The target was a bacterial SnoaL-like domain-containing protein, possibly represented here by a single domain. Its site was a stretch of β-strands and an adjoining loop, where hydrophobic side chains lay among charged ones.

Target sequence: MMNTTTLDRYFDLFDASRTDEKAFDDLISLFSDEITFVLNGQEQHGIDAWKQFVRMVFTANQDIKHMYAGWVPSETGDTMETRWAVCGKSADGSVFTQDGTDIARLNADGKIVYLANVPDDTAMFNQYND

Starting antibody Fv: VH: QVQLQESGPGLVKPSETLSLTCTVSGFSVSGDNWHWVRQAPGKGLEWLGVIFYLAITAYNTPFTSRLTISVDTSKNQFSLKLSSVTAADTAVYYCAREEKGYFDHWGQGTLVTVSS VL: EIVLTQSPDFQSVTPKEKVTITCRASQSVRMYLHWYQQKPDQSPKLLIKHATTLESGIPSRFSGSGSGTDFTLTINSLEAEDAATYYCQQSYSSLFTFGQGTKLEIK

This is the structural model for those sequences.
């Protein structure tokens, strides 16, 4: 297993991508083109779908910041996990927080090939279905 | 290098409000999570609460009605107010910076005594 | 609330001995368990983060192990300067908690 250098850049680059196109390109560079990602139990595939999801989050939110508890080995398999908390301001100006867990797997080149986002409040993704 | 320093009155009368300020240098107060932890004489560490991005707070359950943590970004400070204090609130109060769930920087601590 | 229970509360130790301190969580905290050293009249000092990772600048005689509910801090060859109180802390929950502490004194 590679060290966590790739995963330690993920949340900062995600957050910076809202207003910085270089940060967006750097975020995308962390991922395999064949990324499988899971939102609310639903698998999606490919880097273009991932780009679309990231842009949709920024359409829904004026400001966002993730904090994370640190990437640690999962109890099973070849994945890493972290607890996270996100603070943000929705498009309507209301302030919110959410907590959750991300689960990731890297390939031999240190690229993210799997990412599951598991919020503690499973209704969180309802705002992105429209 | 990040440095934290607590300041405030060392003596507070019962029923009044304990008020402390943590001055942060070497880092922006708006960029991280900032905590208050206290330690009664001869006792263990007790987590009080945290302030996050956008001034969002979380407080330890016994303190939710009495504790306020706030931030002043213009002075690069965050503060603690604990209302309705009793002798049980006598403690050394620490401010601390969180990095990925652990406290990597602590202030020196300041003793606050609650006494008539 | 996640309760952390340390064992022992107190231990009298001899230099060069191997010392172990345990921390048990009331529910799984995965690997989000950290260890601190506190000497009299000083602020706590981070030793171990995320159960097993040694903080930069901490001597290699300190190590951490465990996951889930059962954690151990080990001092492989105690030195006199290691006399202190040791605390575990969890960050699995957004409501952080500390263990009650373990005091080590030199015989």
């Amino acid at each position: 297993m590679m060290n966590t250098t790739t995963l330690d850049r993920y949340f900062d680059l995600f957050d910076a991508s809202r207003t910085d196109e270089k940060a967006f390109d750097d975020l995308i560079s962390l991922f395999s083109d064949e990324i499988t990602f899971v939102l609310n139990g639903q698998e999606q595939h490919g880097i273009d779908a991932w780009k679309q999801f990231v842009r949709m989050v920024f359409t829904a939110n004026q400001d966002i910041k993730h904090m994370y508890a640190g990437w640690v080995p999962s109890e099973t398999g070849d994945t890493m996990e972290t607890r996270w908390a996100v603070c943000g301001k929705s498009a309507d100006g209301s302030v919110f927080t959410q907590d959750g867990t991300d689960i990731a797997r890297l390939n031999a080149d240190g690229k993210i090939v799997y990412l599951a986002n598991v919020p503690d409040d499973t209704a969180m993704f309802n705002q992105y279905n429209d | 290098q990040v440095q934290l320093q607590e300041s405030g009155p060392g003596l507070v009368k019962p029923s009044e409000t304990l008020s402390l300020t943590c001055t942060v240098s070497g880092f922006s107060v708006s960029g991280d999570n900032w905590h208050w932890v206290r330690q009664a004489p001869g006792k263990g560490l007790e987590w009080l609460g945290v302030i996050f991005y956008l001034a969002i707070t979380a407080y330890n359950t016994p303190f939710t009605s009495r504790l306020t943590i706030s931030v002043d970004t213009s002075k690069n400070q965050f503060s603690l107010k604990l209302s309705s204090v009793t002798a049980a609130d006598t403690a050394v109060y620490y401010c601390a910076r969180e990095e990925k769930g652990y406290f990597d920087h602590w202030g020196q601590g300041t003793l606050v005594t609650v006494s008539s | 609330e996640i309760v952390l229970t340390q064992s022992p509360d107190f231990q009298s130790v001899t230099p060069k001995e191997k010392v172990t301190i345990t921390c048990r969580a009331s529910q799984s905290v995965r690997m989000y368990l950290h260890w601190y050293q506190q000497k009299p009249d000083q602020s706590p000092k981070l030793l171990i983060k995320h159960a097993t990772t040694l903080e930069s600048g901490i001597p290699s005689r300190f190590s951490g192990s465990g996951s889930g509910t059962d954690f151990t801090l080990t001092i492989n060859s105690l030195e006199a300067e290691d006399a202190a109180t040791y605390y575990c802390q969890q960050s699995y929950s957004s409501l952080f908690t500390f263990g009650q502490g373990t005091k080590l004194e030199i015989k």

Everything said here about structures and binding came from computational prediction rather than measurement. Residues are numbered sequentially along each chain; antibody residues carry the prefix VH or VL, and target residues carry none.

At the start, CDR-H2 lay across the strands around M67 and C87, while VH K100 of CDR-H3 reached D8, Y68 and G70. The light chain covered the loop around V72, with VL Y32 hydrogen-bonding to the backbone of G70, E81 and R83.

Trial 1 combined VH N33S in CDR-H1 with VL M31L in CDR-L1. The asparagine had grazed M67, and the methionine had rested against V72 and P73. Predicted affinity rose, and both swaps were kept. The serine also only grazed M67, the leucine held V72 alone, and VH Y53 lost its contact with C87, so the contacts did not explain the gain.

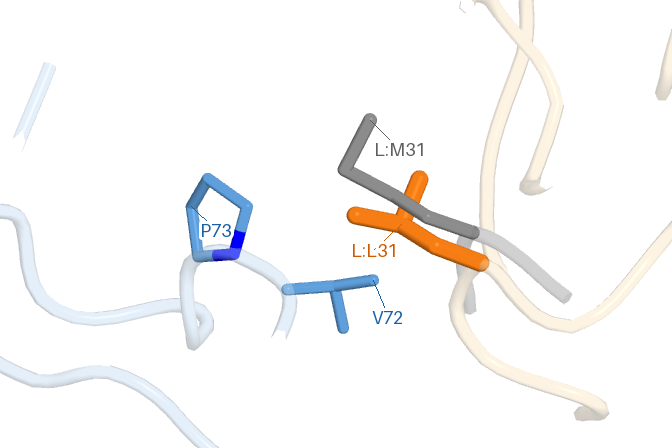
VL M31L beside V72 and P73, with the old side chain gray, the new one orange and target residues blue. Here and below, any dashes link polar atoms that lie close in one sampled model; the discussion ignores those that don't recur across predictions.

Trial 2 replaced two tyrosines through VH Y53M and VL Y92G. The first, in CDR-H2, had hydrogen-bonded to D63 and packed against D63 and K65; the second, in CDR-L3, had met R83 through packing and a backbone hydrogen bond. The variant greatly underperformed the best design so far in silico and was dropped. It could not be placed reliably on the target. Losing both rings probably removed support from both chains at once.

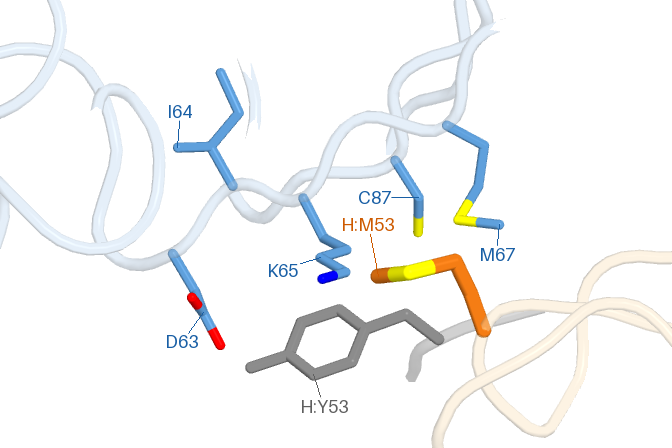
VH Y53M with D63, I64, K65, M67 and C87.

In trial 3, VH L54K changed a CDR-H2 leucine lying against G88, and VL L31I changed the leucine on V72. Predicted affinity fell sharply, and neither swap was kept. The isoleucine still touched V72. The lysine formed a salt bridge with D63 but also approached the positive R18, while VH I56 lost V95 and T97. Repulsion and lost packing may have outweighed the new charge pair.

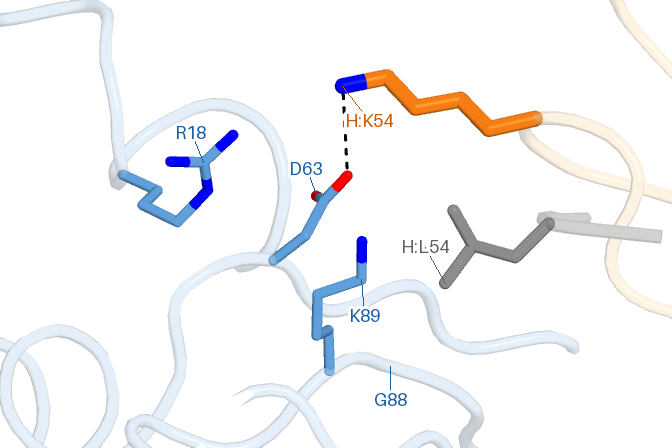
VH L54K with R18, D63, G88 and K89.

Trial 4 paired VH G31Q, at a CDR-H1 glycine that brushed K65, with VH Y53W, at the tyrosine bonded to D63. This pair underperformed in silico and was set aside. The glutamine made no more than slight contact with K65. The tryptophan spread over D63, I64, K65 and C87 but lacked the hydrogen bond, suggesting that a broader ring might not replace the tyrosine hydroxyl.

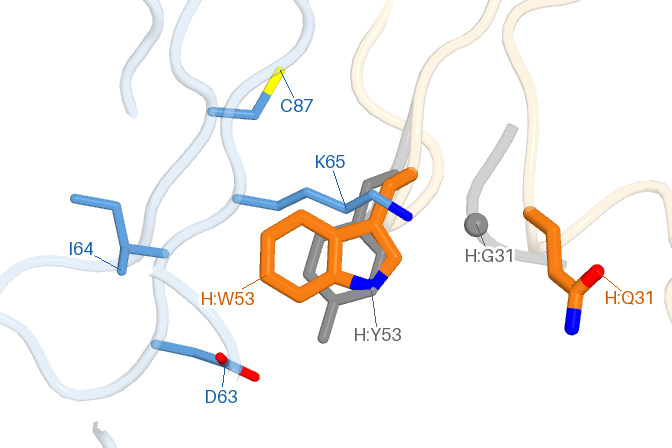
VH Y53W and VH G31Q with D63, I64, K65 and C87.

Trial 5 introduced VH I56V in CDR-H2 and VL S94T in CDR-L3. The isoleucine had covered C87, V95 and T97, and the serine had hydrogen-bonded to D99. The variant outperformed its parent in silico and became the best design so far. The valine kept C87 and T97 and exchanged V95 for F125, near the target's C terminus. The threonine retained the D99 bond and added M124 and F125. VH S33 also settled against M67, and VH F52 gained K65 and F125. Removing one methyl group and adding another apparently allowed a closer fit, though their effects could not be separated.

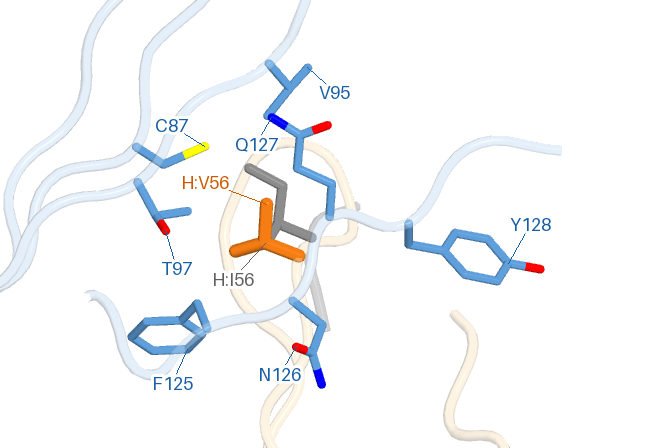
VH I56V with target residues including C87, V95, T97 and F125.

Trial 6 tested VH V56I with VL Y92Q, replacing the valine on C87, T97 and F125 and the tyrosine on R83. A large fall in predicted affinity ruled the pair out. The antibody shifted, the glutamine scarcely reached R83, and the isoleucine took V95 in place of F125. The contacts just gained by VH S33 and VH F52 disappeared. Either the added bulk or the missing ring could have been responsible.

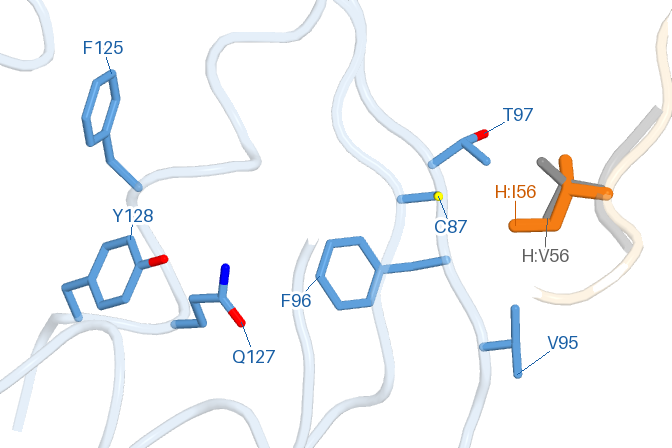
VH V56I with target residues including C87, V95, T97 and F125.

In trial 7, the swaps were VH L54Q and VH A58I, both in CDR-H2. The leucine by then lay against C87, G88 and K89, and the alanine against F125. The design underperformed by a wide margin in silico and was discarded. Neither new residue held a stable target contact, VH S33 lost M67, and VH F52 lost K65 and C87. Polar glutamine may have been a poor substitute for leucine, and branched isoleucine may have fitted badly where alanine had sat.

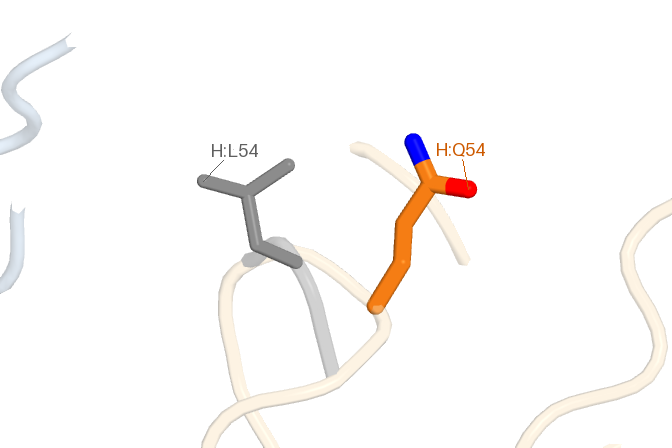
VH L54Q, with the earlier binder superimposed on the new pose and no target residue near enough to draw.

Trial 8 combined VH Y53L with VH V56A, altering the tyrosine on D63 and K65 and the valine on C87, T97 and F125. Predicted affinity fell steeply, so both old residues stayed. The leucine found no lasting partner, the alanine reached only C87, and both VH F52 and VH A58 lost F125. The smaller side chains probably left CDR-H2 too little grip on the strands.

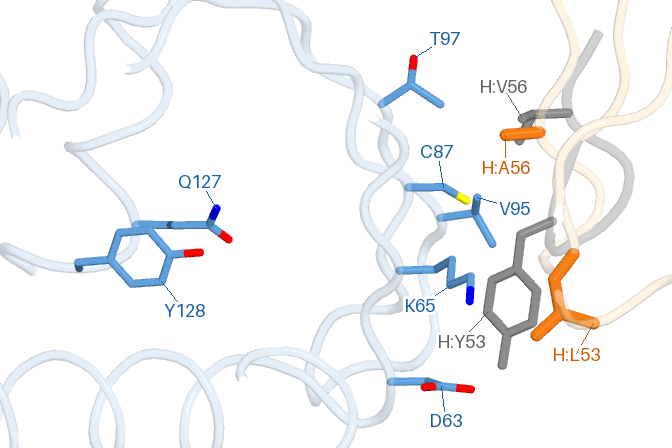
VH V56A and VH Y53L with target residues including D63, K65, C87 and T97.

Trial 9 made the swaps VH L54D and VL L95V. The first leucine had contacted C87, G88 and K89, and the second, in CDR-L3, had touched M124. The variant underperformed in silico and was not retained. The antibody moved, neither replacement engaged the target consistently, and VH Y53 stopped packing against D63. As with lysine and glutamine, the result was consistent with a preference for a hydrophobic residue at VH position 54, although each of those trials included a second swap.

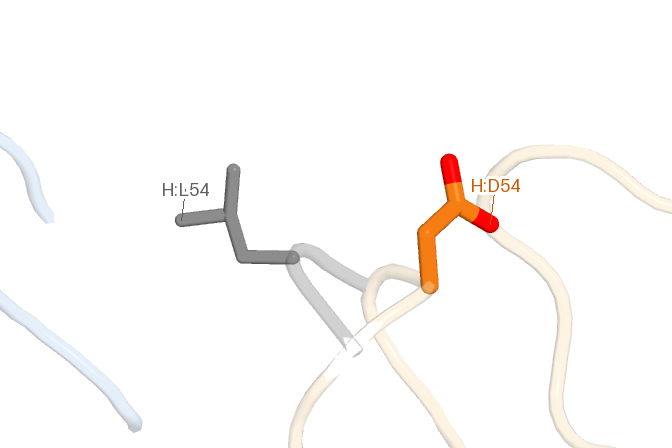
VH L54D, with the earlier binder superimposed on the new pose and no target residue within drawing range.

Trial 10 joined VH S33N, at the serine against M67, to VH A55G, at a CDR-H2 alanine with no consistent target contact. Predicted affinity fell markedly, and the pair was rejected. The asparagine still met M67 and the glycine made no stable contact, but VH F52 lost K65 and F125, and VH V56 lost F125. The effect seemed indirect: glycine may have loosened the loop, or asparagine may have displaced its neighbors.

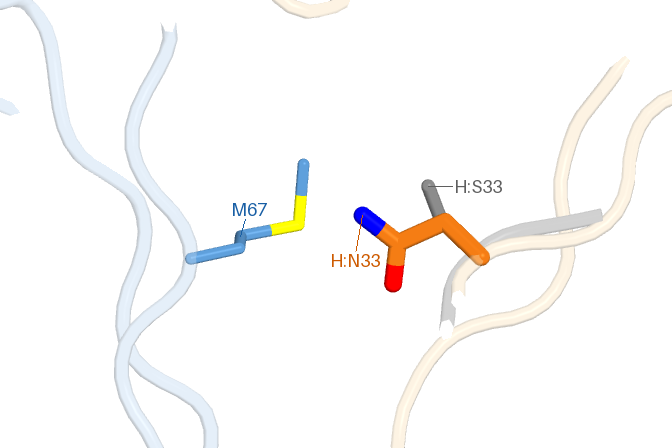
VH S33N beside M67.

Trial 11 restored two starting residues through VH V56I and VL L31M. The valine had touched C87, T97 and F125, and the leucine V72. In silico, this variant greatly underperformed, leaving the best design so far unchanged. The methionine kept V72, while the isoleucine again traded F125 for V95. As in trial 6, VH S33 lost M67 and VH F52 lost K65 and F125. The repeated pattern pointed toward the shared isoleucine, without isolating it.

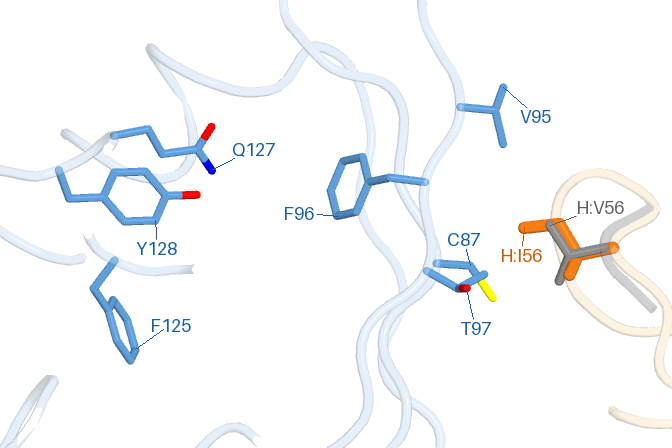
VH V56I with nearby target residues, among them C87, V95, T97 and F125.

Trial 12 combined VH F52L and VH A58K in CDR-H2. The phenylalanine had packed against K65, M67, C87 and F125, and the alanine against F125. Predicted affinity rose, and both swaps were carried forward. The leucine retained M67 and C87, the lysine formed a salt bridge with D99, and VH Y53 gained M67. Several contacts were lost, including VH S33 with M67, VH L54 with C87 and VH V56 with F125. The salt bridge, which isoleucine could not offer in trial 7, plausibly outweighed these losses, though the leucine may also have helped.

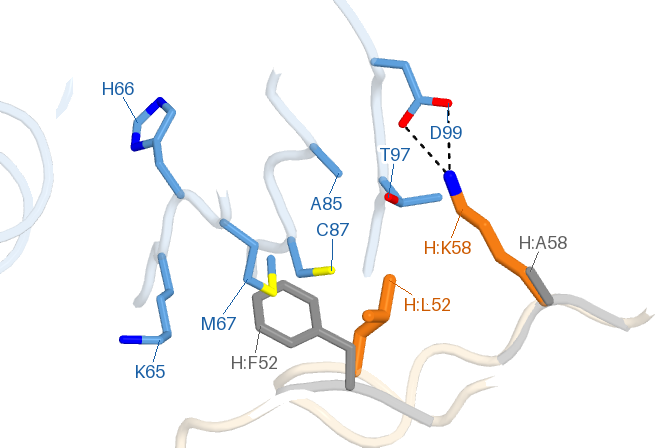
VH F52L and VH A58K with target residues including K65, M67, C87 and D99.

In trial 13, VL R30Y replaced a CDR-L1 arginine salt-bridged to E75 and E81. VL H50W replaced a CDR-L2 histidine that touched V72 and hydrogen-bonded to the A69 backbone. The pair underperformed in silico and was dropped. The tyrosine lay along V72 to E75 and against E81, bonding to the backbone of P73 and E75. The tryptophan kept the histidine's contacts and added G70, while VH K100 lost G70 and VH Y53 lost M67. Wider aromatic packing probably failed to repay the lost salt bridges at this acidic patch.

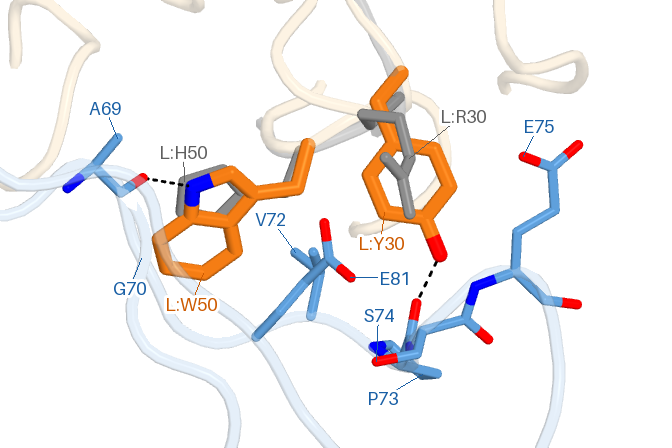
VL R30Y and VL H50W with target residues including A69, V72, E75 and E81.

Trial 14 tested VH K58R and VL T94S, at the lysine salt-bridged to D99 and the threonine hydrogen-bonded to it. Predicted affinity was essentially unchanged, and the swaps were not adopted. The arginine preserved the salt bridge and added a hydrogen bond to T97, whereas the serine only brushed D99. The swaps may each have been neutral or may have offset one another.

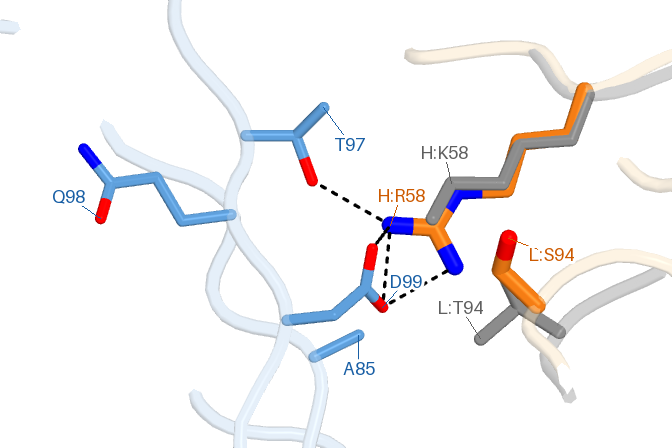
VH K58R and VL T94S with A85, T97, Q98 and D99.

The best design overall came from trial 12 and far outperformed the starting antibody in silico, with a confidently predicted interface. It carried VH N33S, VH F52L, VH I56V, VH A58K, VL M31L and VL S94T.

Final sequence: VH: QVQLQESGPGLVKPSETLSLTCTVSGFSVSGDSWHWVRQAPGKGLEWLGVILYLAVTKYNTPFTSRLTISVDTSKNQFSLKLSSVTAADTAVYYCAREEKGYFDHWGQGTLVTVSS VL: EIVLTQSPDFQSVTPKEKVTITCRASQSVRLYLHWYQQKPDQSPKLLIKHATTLESGIPSRFSGSGSGTDFTLTINSLEAEDAATYYCQQSYSTLFTFGQGTKLEIK

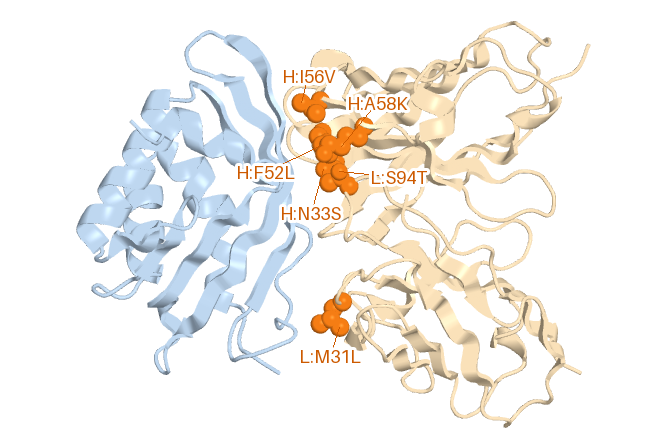
The final complex, with the target pale blue, the binder pale orange and side chains differing from the start as orange spheres.

Because every swap came paired, preferences at single positions remained inferences. Over the strands, the predictions favored moderately sized hydrophobic residues: VH L52 on M67 and C87, VH L54 on G88, and VH V56 on C87 and T97. Acidic target residues were best met by positive charges or hydrogen-bond donors: VH Y53 for D63, lysine or possibly arginine at VH position 58 alongside VL T94 for D99, and VL R30 for E75 and E81. Around the loop and R83, the favored design used VL L31 and VH K100 for packing, and VL Y32, VL H50 and VL Y92 for packing and hydrogen bonds.

The predictions disfavored designs with polar or charged residues at VH position 54, isoleucine or alanine at VH position 56, or VH N33 together with VH G55. They also weighed against giving up VH Y53, VL Y92 or VL R30, even where a replacement touched more of the target.